Designing a minibinder against an Actinomycetes Nudix hydrolase domain-containing protein

The target sequence: MTVTGVNRLTSRVLLFDRDGRILLFLTKAPDSSGVARWLTPGGGVDKGESHLQAAIRELYEETGLLVADLGAPVWAHDFAVQWDAADHDTGHAEFFRLVVDAFEPSSELWTDDERVDVLTHRWWTGEELAATSDTYEPAELVEIAYPEHEHELP

The starting binder, 78 residues long: RRRRREDETEEERRERERIRELLERLLAAVYEEAKALGLTADELKARFKEVHKELGDRVERSTFVELVIAFVAAYKAQ

Folding the sequences together gives this model.
């Protein structure tokens, strides 16, 4: 049985350096498996927050990077939740894009949970990400991070 | 999804606004001190991080971040 009519909102940032590397955090899954996967900066949208506000806040809290705007989301994803005892039955994620000078993300503002769950970070090239057997989220990450443009081929 | 707090009572909204005003005054004081000392924008940001740590969970996260963004932007524009 699932909780019906409850939608969980998240915001994520595709954060690139000037060389096109994307920043990901290796983070333990919240379920009992504890399996780690590479995630973009981001998290849940708090009550009263827009997706843009959440993206900006999470970026600051998880990396120390302070930006005033991220523009419009570049990708959005709806999904259904199908497990017992879930506290929501759908989710909606919006992804923003930002390019910055390379930096070392700060952990100064991490929550206690993040200090336990986040194992490391890495700036990935598109080639490394496309070739890895490591788990990352979303499954569409390479596609949305490094689009070949729908109307162009290299 | 709405940009505002849909289930918030009027009393809760007024209290949230009051807390925002107090926080704004605190951060403005930090801003003015940084300006008087000639700190860089990065040094101002470091001061704001210390305020965040000192306040802990006493402040709403998005309210703090919004104000810091505004103050840092104003500081850089000088």
């Amino acid at each position: 049985m699932t909780v019906t009519g409850v939608n969980r909102l998240t915001s994520r940032v595709l954060l690139f350096d000037r060389d096109g590397r994307i920043l990901l955090f290796l983070t333990k899954a919240p379920d009992s498996s504890g399996v780690a996967r590479w995630l973009t900066p981001g998290g849940g949208v708090d009550k009263g927050e827009s997706h843009l506000q959440a993206a900006i806040r999470e970026l600051y809290e998880e990396t120390g990077l302070l930006v005033a705007d991220l523009g419009a989301p570049v990708w959005a994803h709806d999904f259904a939740v199908q497990w017992d005892a879930a506290d929501h039955d759908t989710g909606h994620a919006e992804f923003f894009r930002l390019v910055v000078d390379a930096f070392e993300p700060s952990s100064e503002l991490w929550t206690d949970d993040e200090r336990v769950d986040v194992l490391t970070h890495r700036w990935w090239t598109g080639e490394e990400l496309a070739a890895t057997s490591d788990t990352y989220e979303p499954a569409e990450l390479v596609e949305i991070a490094y689009p070949e443009h729908e109307h162009e081929l290299p | 999804r709405r940009r505002r707090r849909e289930d918030e009572t009027e009393e809760e909204r007024r209290e949230r606004e009051r807390i925002r005003e107090l926080l704004e005054r605190l951060l403005a004081a930090v801003y003015e001190e940084a300006k008087a000392l000639g700190l860089t924008a990065d040094e101002l940001k470091a001061r704001f991080k210390e305020v965040h740590k000192e306040l802990g969970d006493r402040v709403e996260r998005s309210t703090f971040v919004e104000l810091v963004i505004a103050f840092v932007a104003a500081y850089k524009a000088q």

The target site combines a largely nonpolar patch (Ile56, Tyr60, Leu66, Val67, Ala68) with a charged region (Asp46, Lys47, Glu49, Arg57, Glu61). The binder meets it mainly through its second and third helices. All structures and outcomes here are computed predictions, untested by experiment. Each round mutates the baseline, the best design so far, and is judged against it.

1. On the binder's third helix, Arg61 forms salt bridges with target Asp46 and Glu61 but lies near the like-charged Arg57, while binder Val68 touches target Leu66. Does Arg61Glu/Val68Tyr leave predicted binding increased, decreased or unchanged? Increased, and this becomes the baseline. The binder shifts: its Tyr68 reaches target Ala68, and its Lys49 and His52 gain hydrogen bonds. These may outweigh the lost salt bridges, though neither mutation can be credited alone.

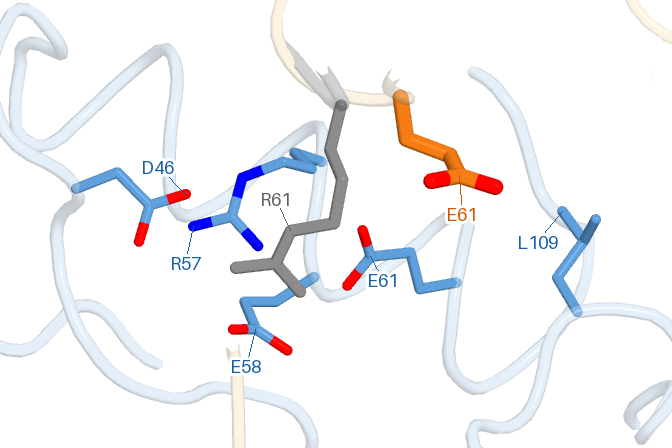
Arg61Glu, with the old side chain gray, the new one orange, and target residues including Asp46, Arg57 and Glu61 blue. Here and below, any dashes link polar atoms that lie close in one sampled model; the text follows the consensus of the predictions, so the two can differ.

2. Binder Arg2, in a loop, pairs with target Glu61, binder Arg4 has no lasting partner, and third-helix Phe64 rests on target Tyr60 and Leu66. Is predicted binding enhanced by Arg2Asn/Arg4Lys/Phe64Ile? No, greatly diminished. No reliable bound arrangement emerges, perhaps because a salt bridge and aromatic packing go together.

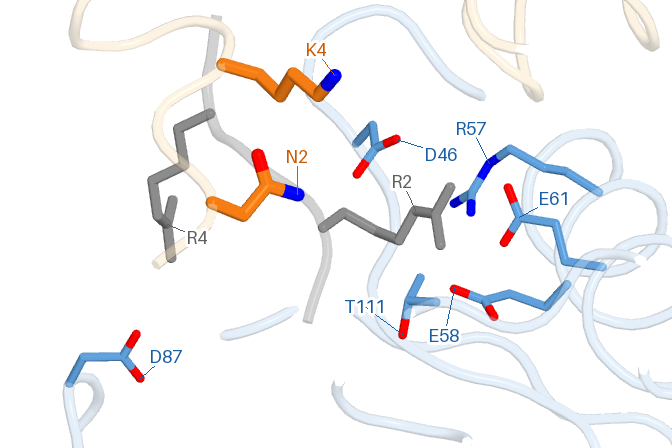
Arg2Asn/Arg4Lys overlaid on the baseline pose, near target Glu61 and Thr111.

3. Lys53, on the binder's second helix, only grazes target Glu108. How would Lys53Tyr change the interaction? It is predicted to weaken it sharply. The binder can no longer be placed with confidence, which so slight a contact does not explain.

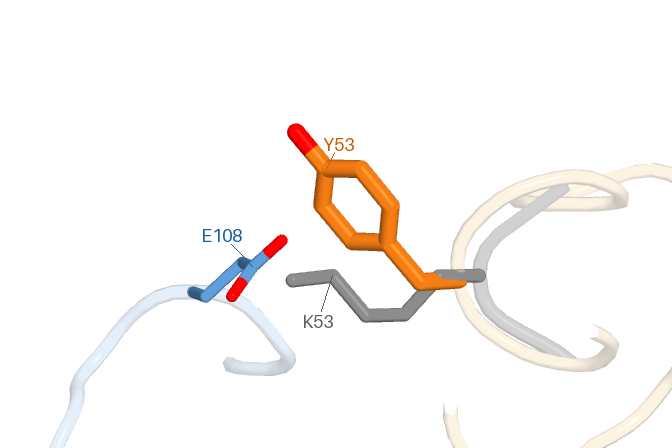
Lys53Tyr overlaid on the baseline pose, beside target Glu108.

4. Ser62, on the binder's third helix, scarcely reaches target Asp46, Glu49 and Arg57. With Ser62Arg, does predicted binding rise, fall or hold? It rises greatly, and the mutation is kept. The arginine forms a salt bridge with target Asp46, hydrogen-bonds to the Lys47 backbone and lies against Glu49 and Arg57. Its length and charge probably suit this acidic loop.

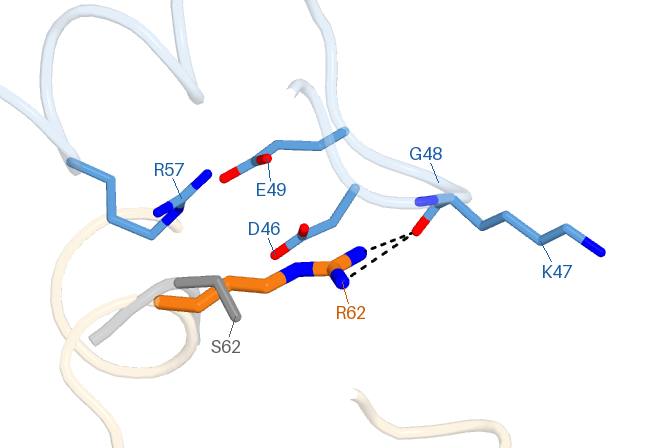
Ser62Arg among target Asp46, Lys47, Glu49 and Arg57.

5. Along the binder's third helix, Phe64 contacts target Tyr60 and Leu66, Ile69 contacts target Gln53, Ile56 and Ala68, and Val72 contacts target Ala68. Does Phe64Ile/Ile69Leu/Val72Trp enhance predicted binding? No, it is much diminished. Position 64 nearly loses contact, the leucine gives up target Gln53, and the tryptophan finds no extra partner. Lost packing may be responsible, despite gains on the second helix.

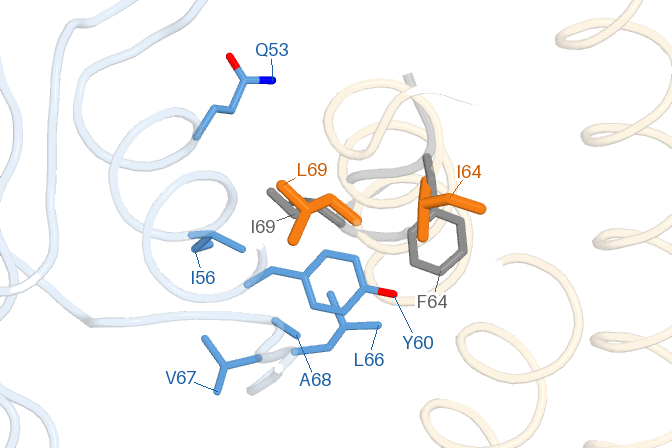
Phe64Ile/Ile69Leu with target Gln53, Ile56, Tyr60 and Leu66.

6. Binder Val65, also on the third helix, sits against target Ile56 and Arg57. What would Val65Glu do to the interaction? It is expected to weaken it severely. No dependable pose is found; burying a charge against target Ile56 probably costs more than nearby Arg57 can repay.

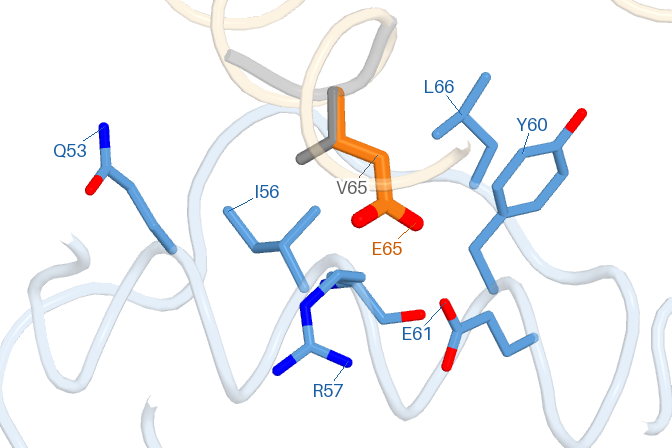
Val65Glu overlaid on the baseline pose, near target Ile56 and Arg57.

7. Binder Arg62 engages the target's Asp46 loop, binder Glu66 brushes target Gln53, and binder Tyr68 covers target Leu66, Val67 and Ala68. Is predicted binding increased, decreased or unchanged by Arg62Tyr/Glu66Lys/Tyr68Leu? Greatly decreased. The binder's placement becomes uncertain, plausibly through losing the arginine's polar contacts, though the other mutations may contribute.

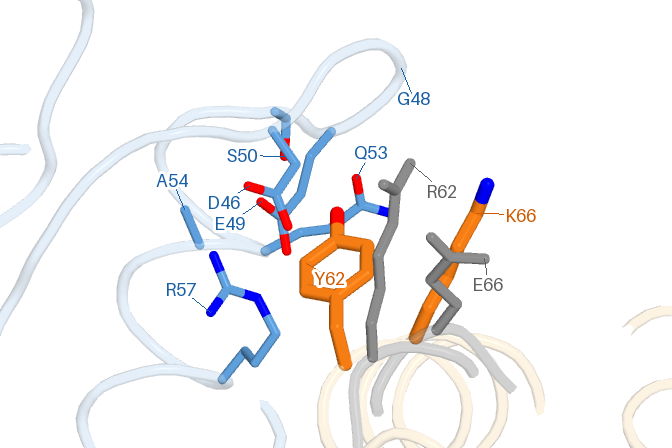
Arg62Tyr/Glu66Lys overlaid on the baseline pose, near target Asp46, Glu49 and Gln53.

8. Binder Arg1 has no regular partner, while second-helix His52 touches and hydrogen-bonds to target Tyr60. Does Arg1Gln/His52Tyr improve predicted binding? No, it drops steeply, with no convincing complex. Tyrosine may be too long to preserve the histidine's hydrogen bond, but its effect is not isolated.

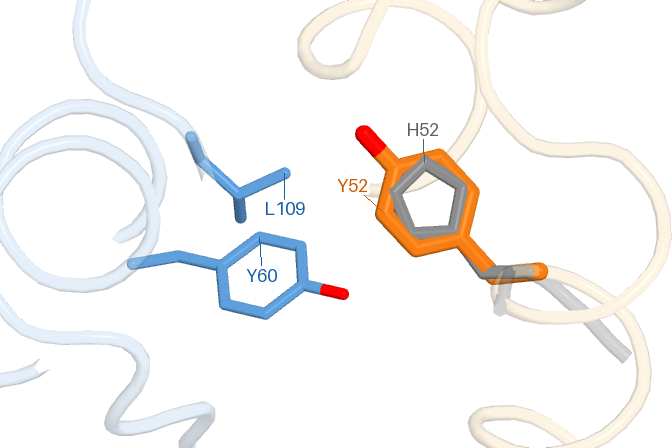
His52Tyr overlaid on the baseline pose, with target Tyr60 and Leu109.

9. Binder Arg2 now just skims target Thr111, and binder Val65 still meets target Ile56 and Arg57. How would Arg2Val/Val65Leu alter the interaction? It would weaken it greatly, by prediction, leaving no trustworthy pose. Leucine is also nonpolar, so size or shape may matter at 65, although losing Arg2 could contribute.

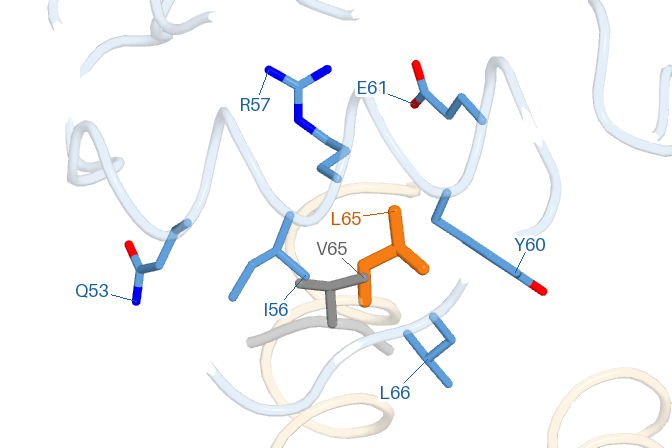
Val65Leu with target Ile56, Arg57 and Tyr60.

10. Binder Arg1 is unengaged, second-helix Lys49 hydrogen-bonds to the target's Gly64 backbone and touches Leu66, and binder Arg62 pairs with target Asp46. Does Arg1Tyr/Lys49Ser/Arg62Gln raise, lower or preserve predicted binding? It lowers it. The tyrosine stays unengaged, the serine loses the hydrogen bond, and the glutamine keeps the bond to target Lys47 but not the salt bridge. Either loss could matter.

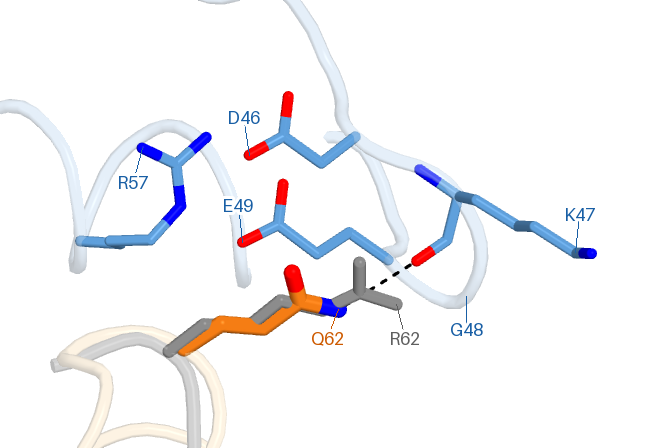
Arg62Gln with target Asp46, Lys47 and Glu49.

11. Binder Lys49 bonds to target Gly64, binder Glu61 touches target Tyr60, Leu109 and the like-charged Glu61, and binder Tyr68 spans target Leu66 to Ala68. Is predicted binding enhanced by Lys49Gln/Glu61Ser/Tyr68Val? Yes, enhanced, and all three mutations join the baseline. The glutamine keeps the backbone bond and adds target Tyr60, the serine meets target Glu61 without repulsion, and the valine retains target Leu66. Charge relief is a plausible but unisolated cause.

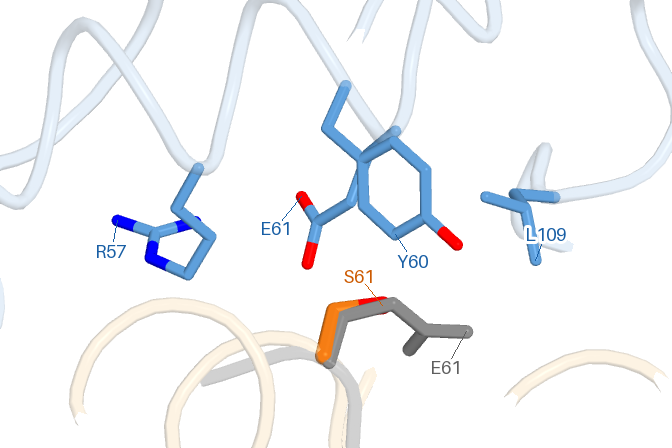
Binder Glu61Ser with target Tyr60, Glu61 and Leu109.

12. In this baseline, binder Arg2 touches target Thr111 and forms a salt bridge with target Glu61. How would Arg2Gln change the interaction? The prediction is that it would hardly change it, so the baseline stays. The glutamine makes no lasting contact, suggesting that this loop's salt bridge is worth little.

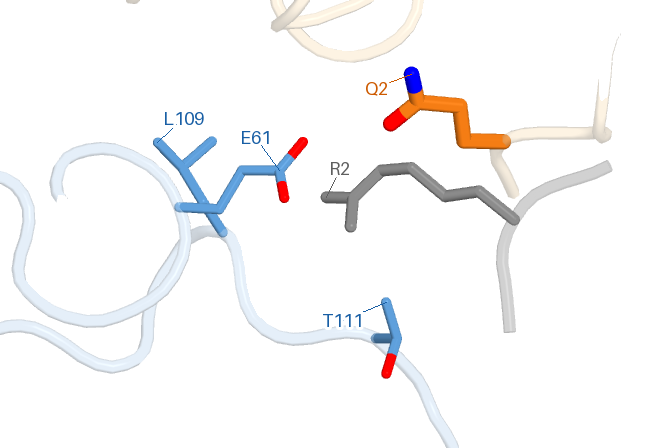
Arg2Gln with target Glu61 and Thr111.

13. Binder Ile69 nestles among target Gln53, Ile56 and Ala68. Does Ile69Phe leave predicted binding higher, lower or level? Far lower. The ring lies on target Leu66, Val67 and Ala68, and binder Phe64 and Val65 lose contacts. Its bulk seems to unseat the helix, which new polar contacts elsewhere fail to offset.

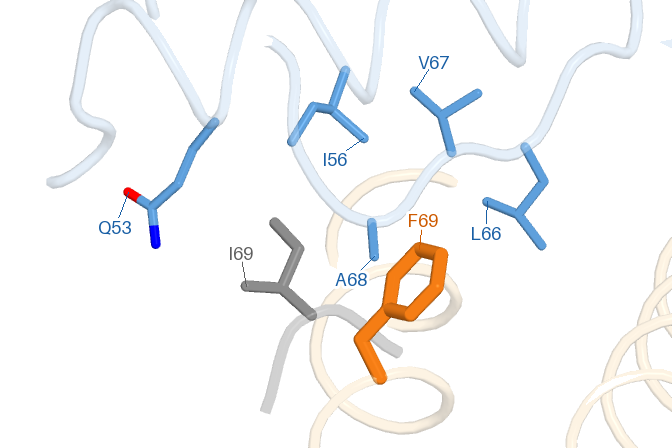
Ile69Phe with target Ile56, Leu66, Val67 and Ala68.

14. Binder Arg2 pairs with target Glu61, while binder Gln49 and Arg62 bond to the backbones of target Gly64 and Lys47, respectively. Does Arg2Val/Gln49Asp/Arg62Pro strengthen predicted binding? No, it is greatly diminished, and no clear pose remains. Neither aspartate nor proline can donate those hydrogen bonds, and proline may also distort the helix.

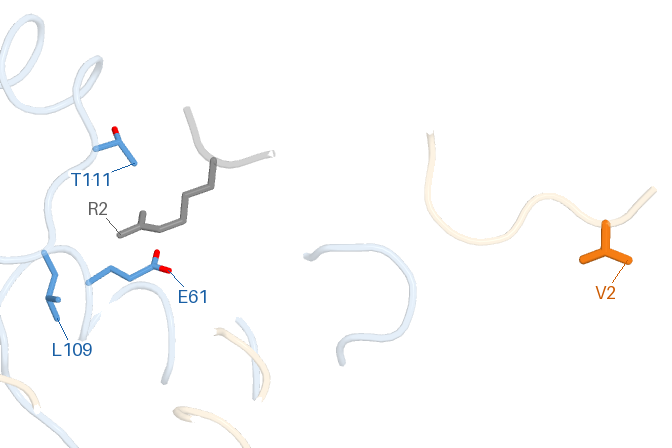
Arg2Val overlaid on the baseline pose, near target Glu61 and Thr111.

15. Binder His52 bonds to target Tyr60, binder Ser61 touches target Glu61, and binder Val65 contacts target Ile56, Arg57 and Tyr60. How would His52Trp/Ser61Tyr/Val65Glu affect the interaction? It is predicted to weaken it drastically, with no reliable placement. Val65Glu alone did likewise in round 6, so little can be inferred about the aromatics.

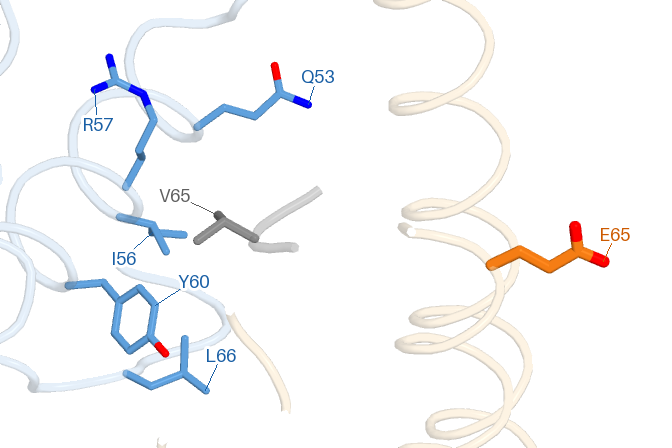
Val65Glu overlaid on the baseline pose, with target Ile56, Arg57 and Tyr60.

16. Binder Glu66 lightly touches target Gln53. With Glu66Lys, is predicted binding increased, decreased or unchanged? Decreased. The lysine leans on target Gln53 and bonds to the Gly48 backbone, while binder Arg62 trades its bond to target Lys47 for a salt bridge with Asp46. That trade may be unfavorable, but the contacts give no clear explanation.

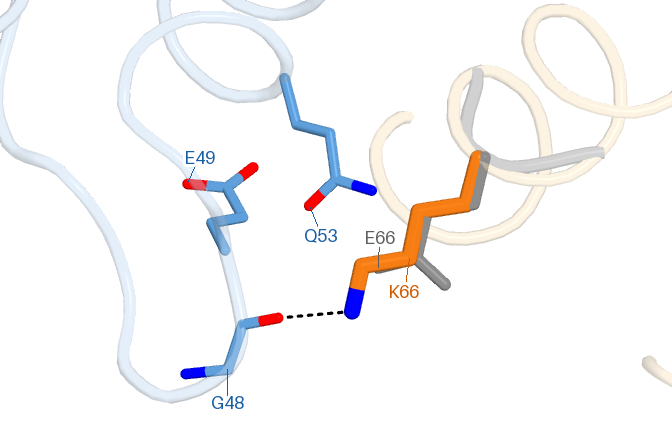
Glu66Lys with target Gly48, Glu49 and Gln53.

17. Binder Ile69 still rests on target Gln53, Ile56 and Ala68. Is predicted binding enhanced by Ile69Lys? No, sharply diminished. The complex cannot be modelled confidently, probably because a charge is poorly accommodated on this mostly nonpolar surface.

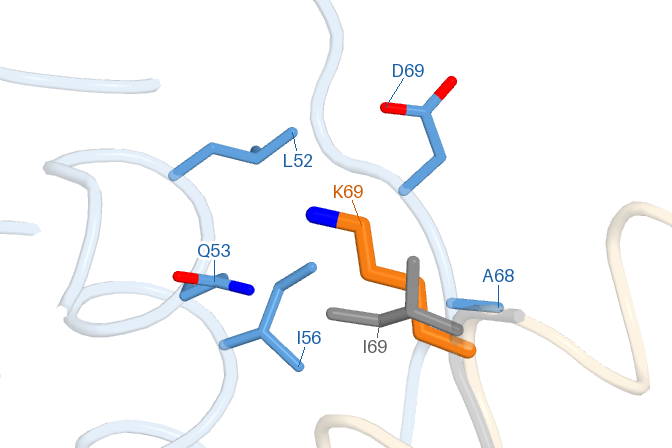
Ile69Lys overlaid on the baseline pose, near target Gln53, Ile56 and Ala68.

18. Lys45, on the binder's second helix, skirts target Leu66, Val67 and Ala68. How would Lys45Tyr change the interaction? It is expected to weaken it greatly. The tyrosine settles on target Leu66, which binder Phe64 loses, and binder Val65 moves from target Ile56 and Arg57 to Leu66. The ring seems to displace better packing.

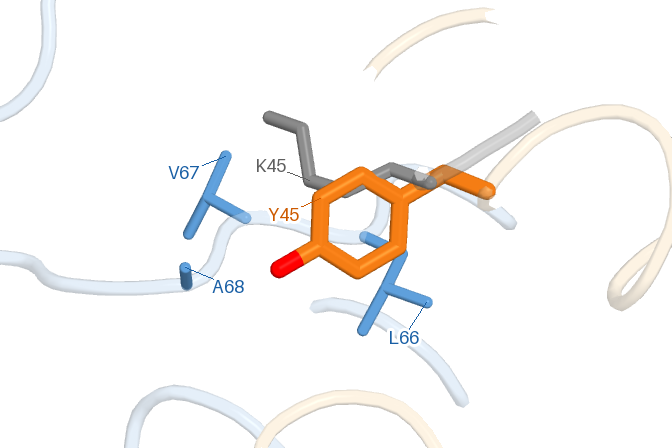
Lys45Tyr with target Leu66, Val67 and Ala68.

The best design comes from round 11 and is predicted to bind far better than the start. Its net mutations are Lys49Gln/Arg61Ser/Ser62Arg, with position 68 back to valine.

Its sequence: RRRRREDETEEERRERERIRELLERLLAAVYEEAKALGLTADELKARFQEVHKELGDRVESRTFVELVIAFVAAYKAQ

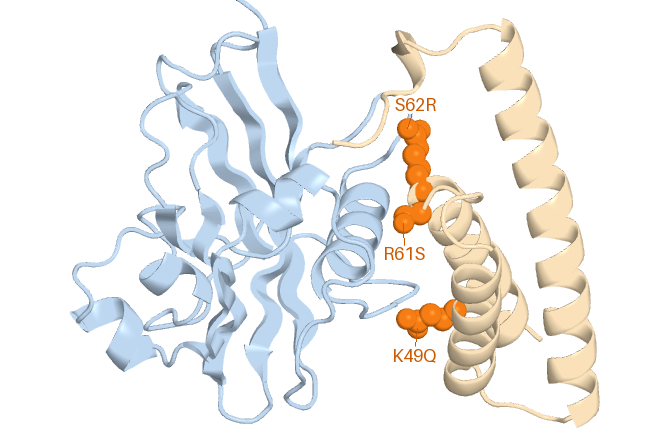
The final complex, with the target pale blue, the binder pale orange and side chains that differ from the start as orange spheres.

The predictions favor a binder whose third helix lays Phe64, Val65, Val68, Ile69 and Val72 across the target's nonpolar patch, with compact, branched side chains at 65 and 69. Around this core they favor arginine at 62, the clearest single gain, reaching the target's Lys47 backbone. The best design also has hydrogen-bonding side chains at 49 and 52 for target Gly64 and Tyr60, and a small neutral residue at 61, although none of these is tested alone. Binder Arg2 appears replaceable. The predictions argue against charge at 65 or 69, lysine at 66, and aromatic rings at 45, 53 or 69, and they reward preserving the core's fit over adding contacts that disturb it.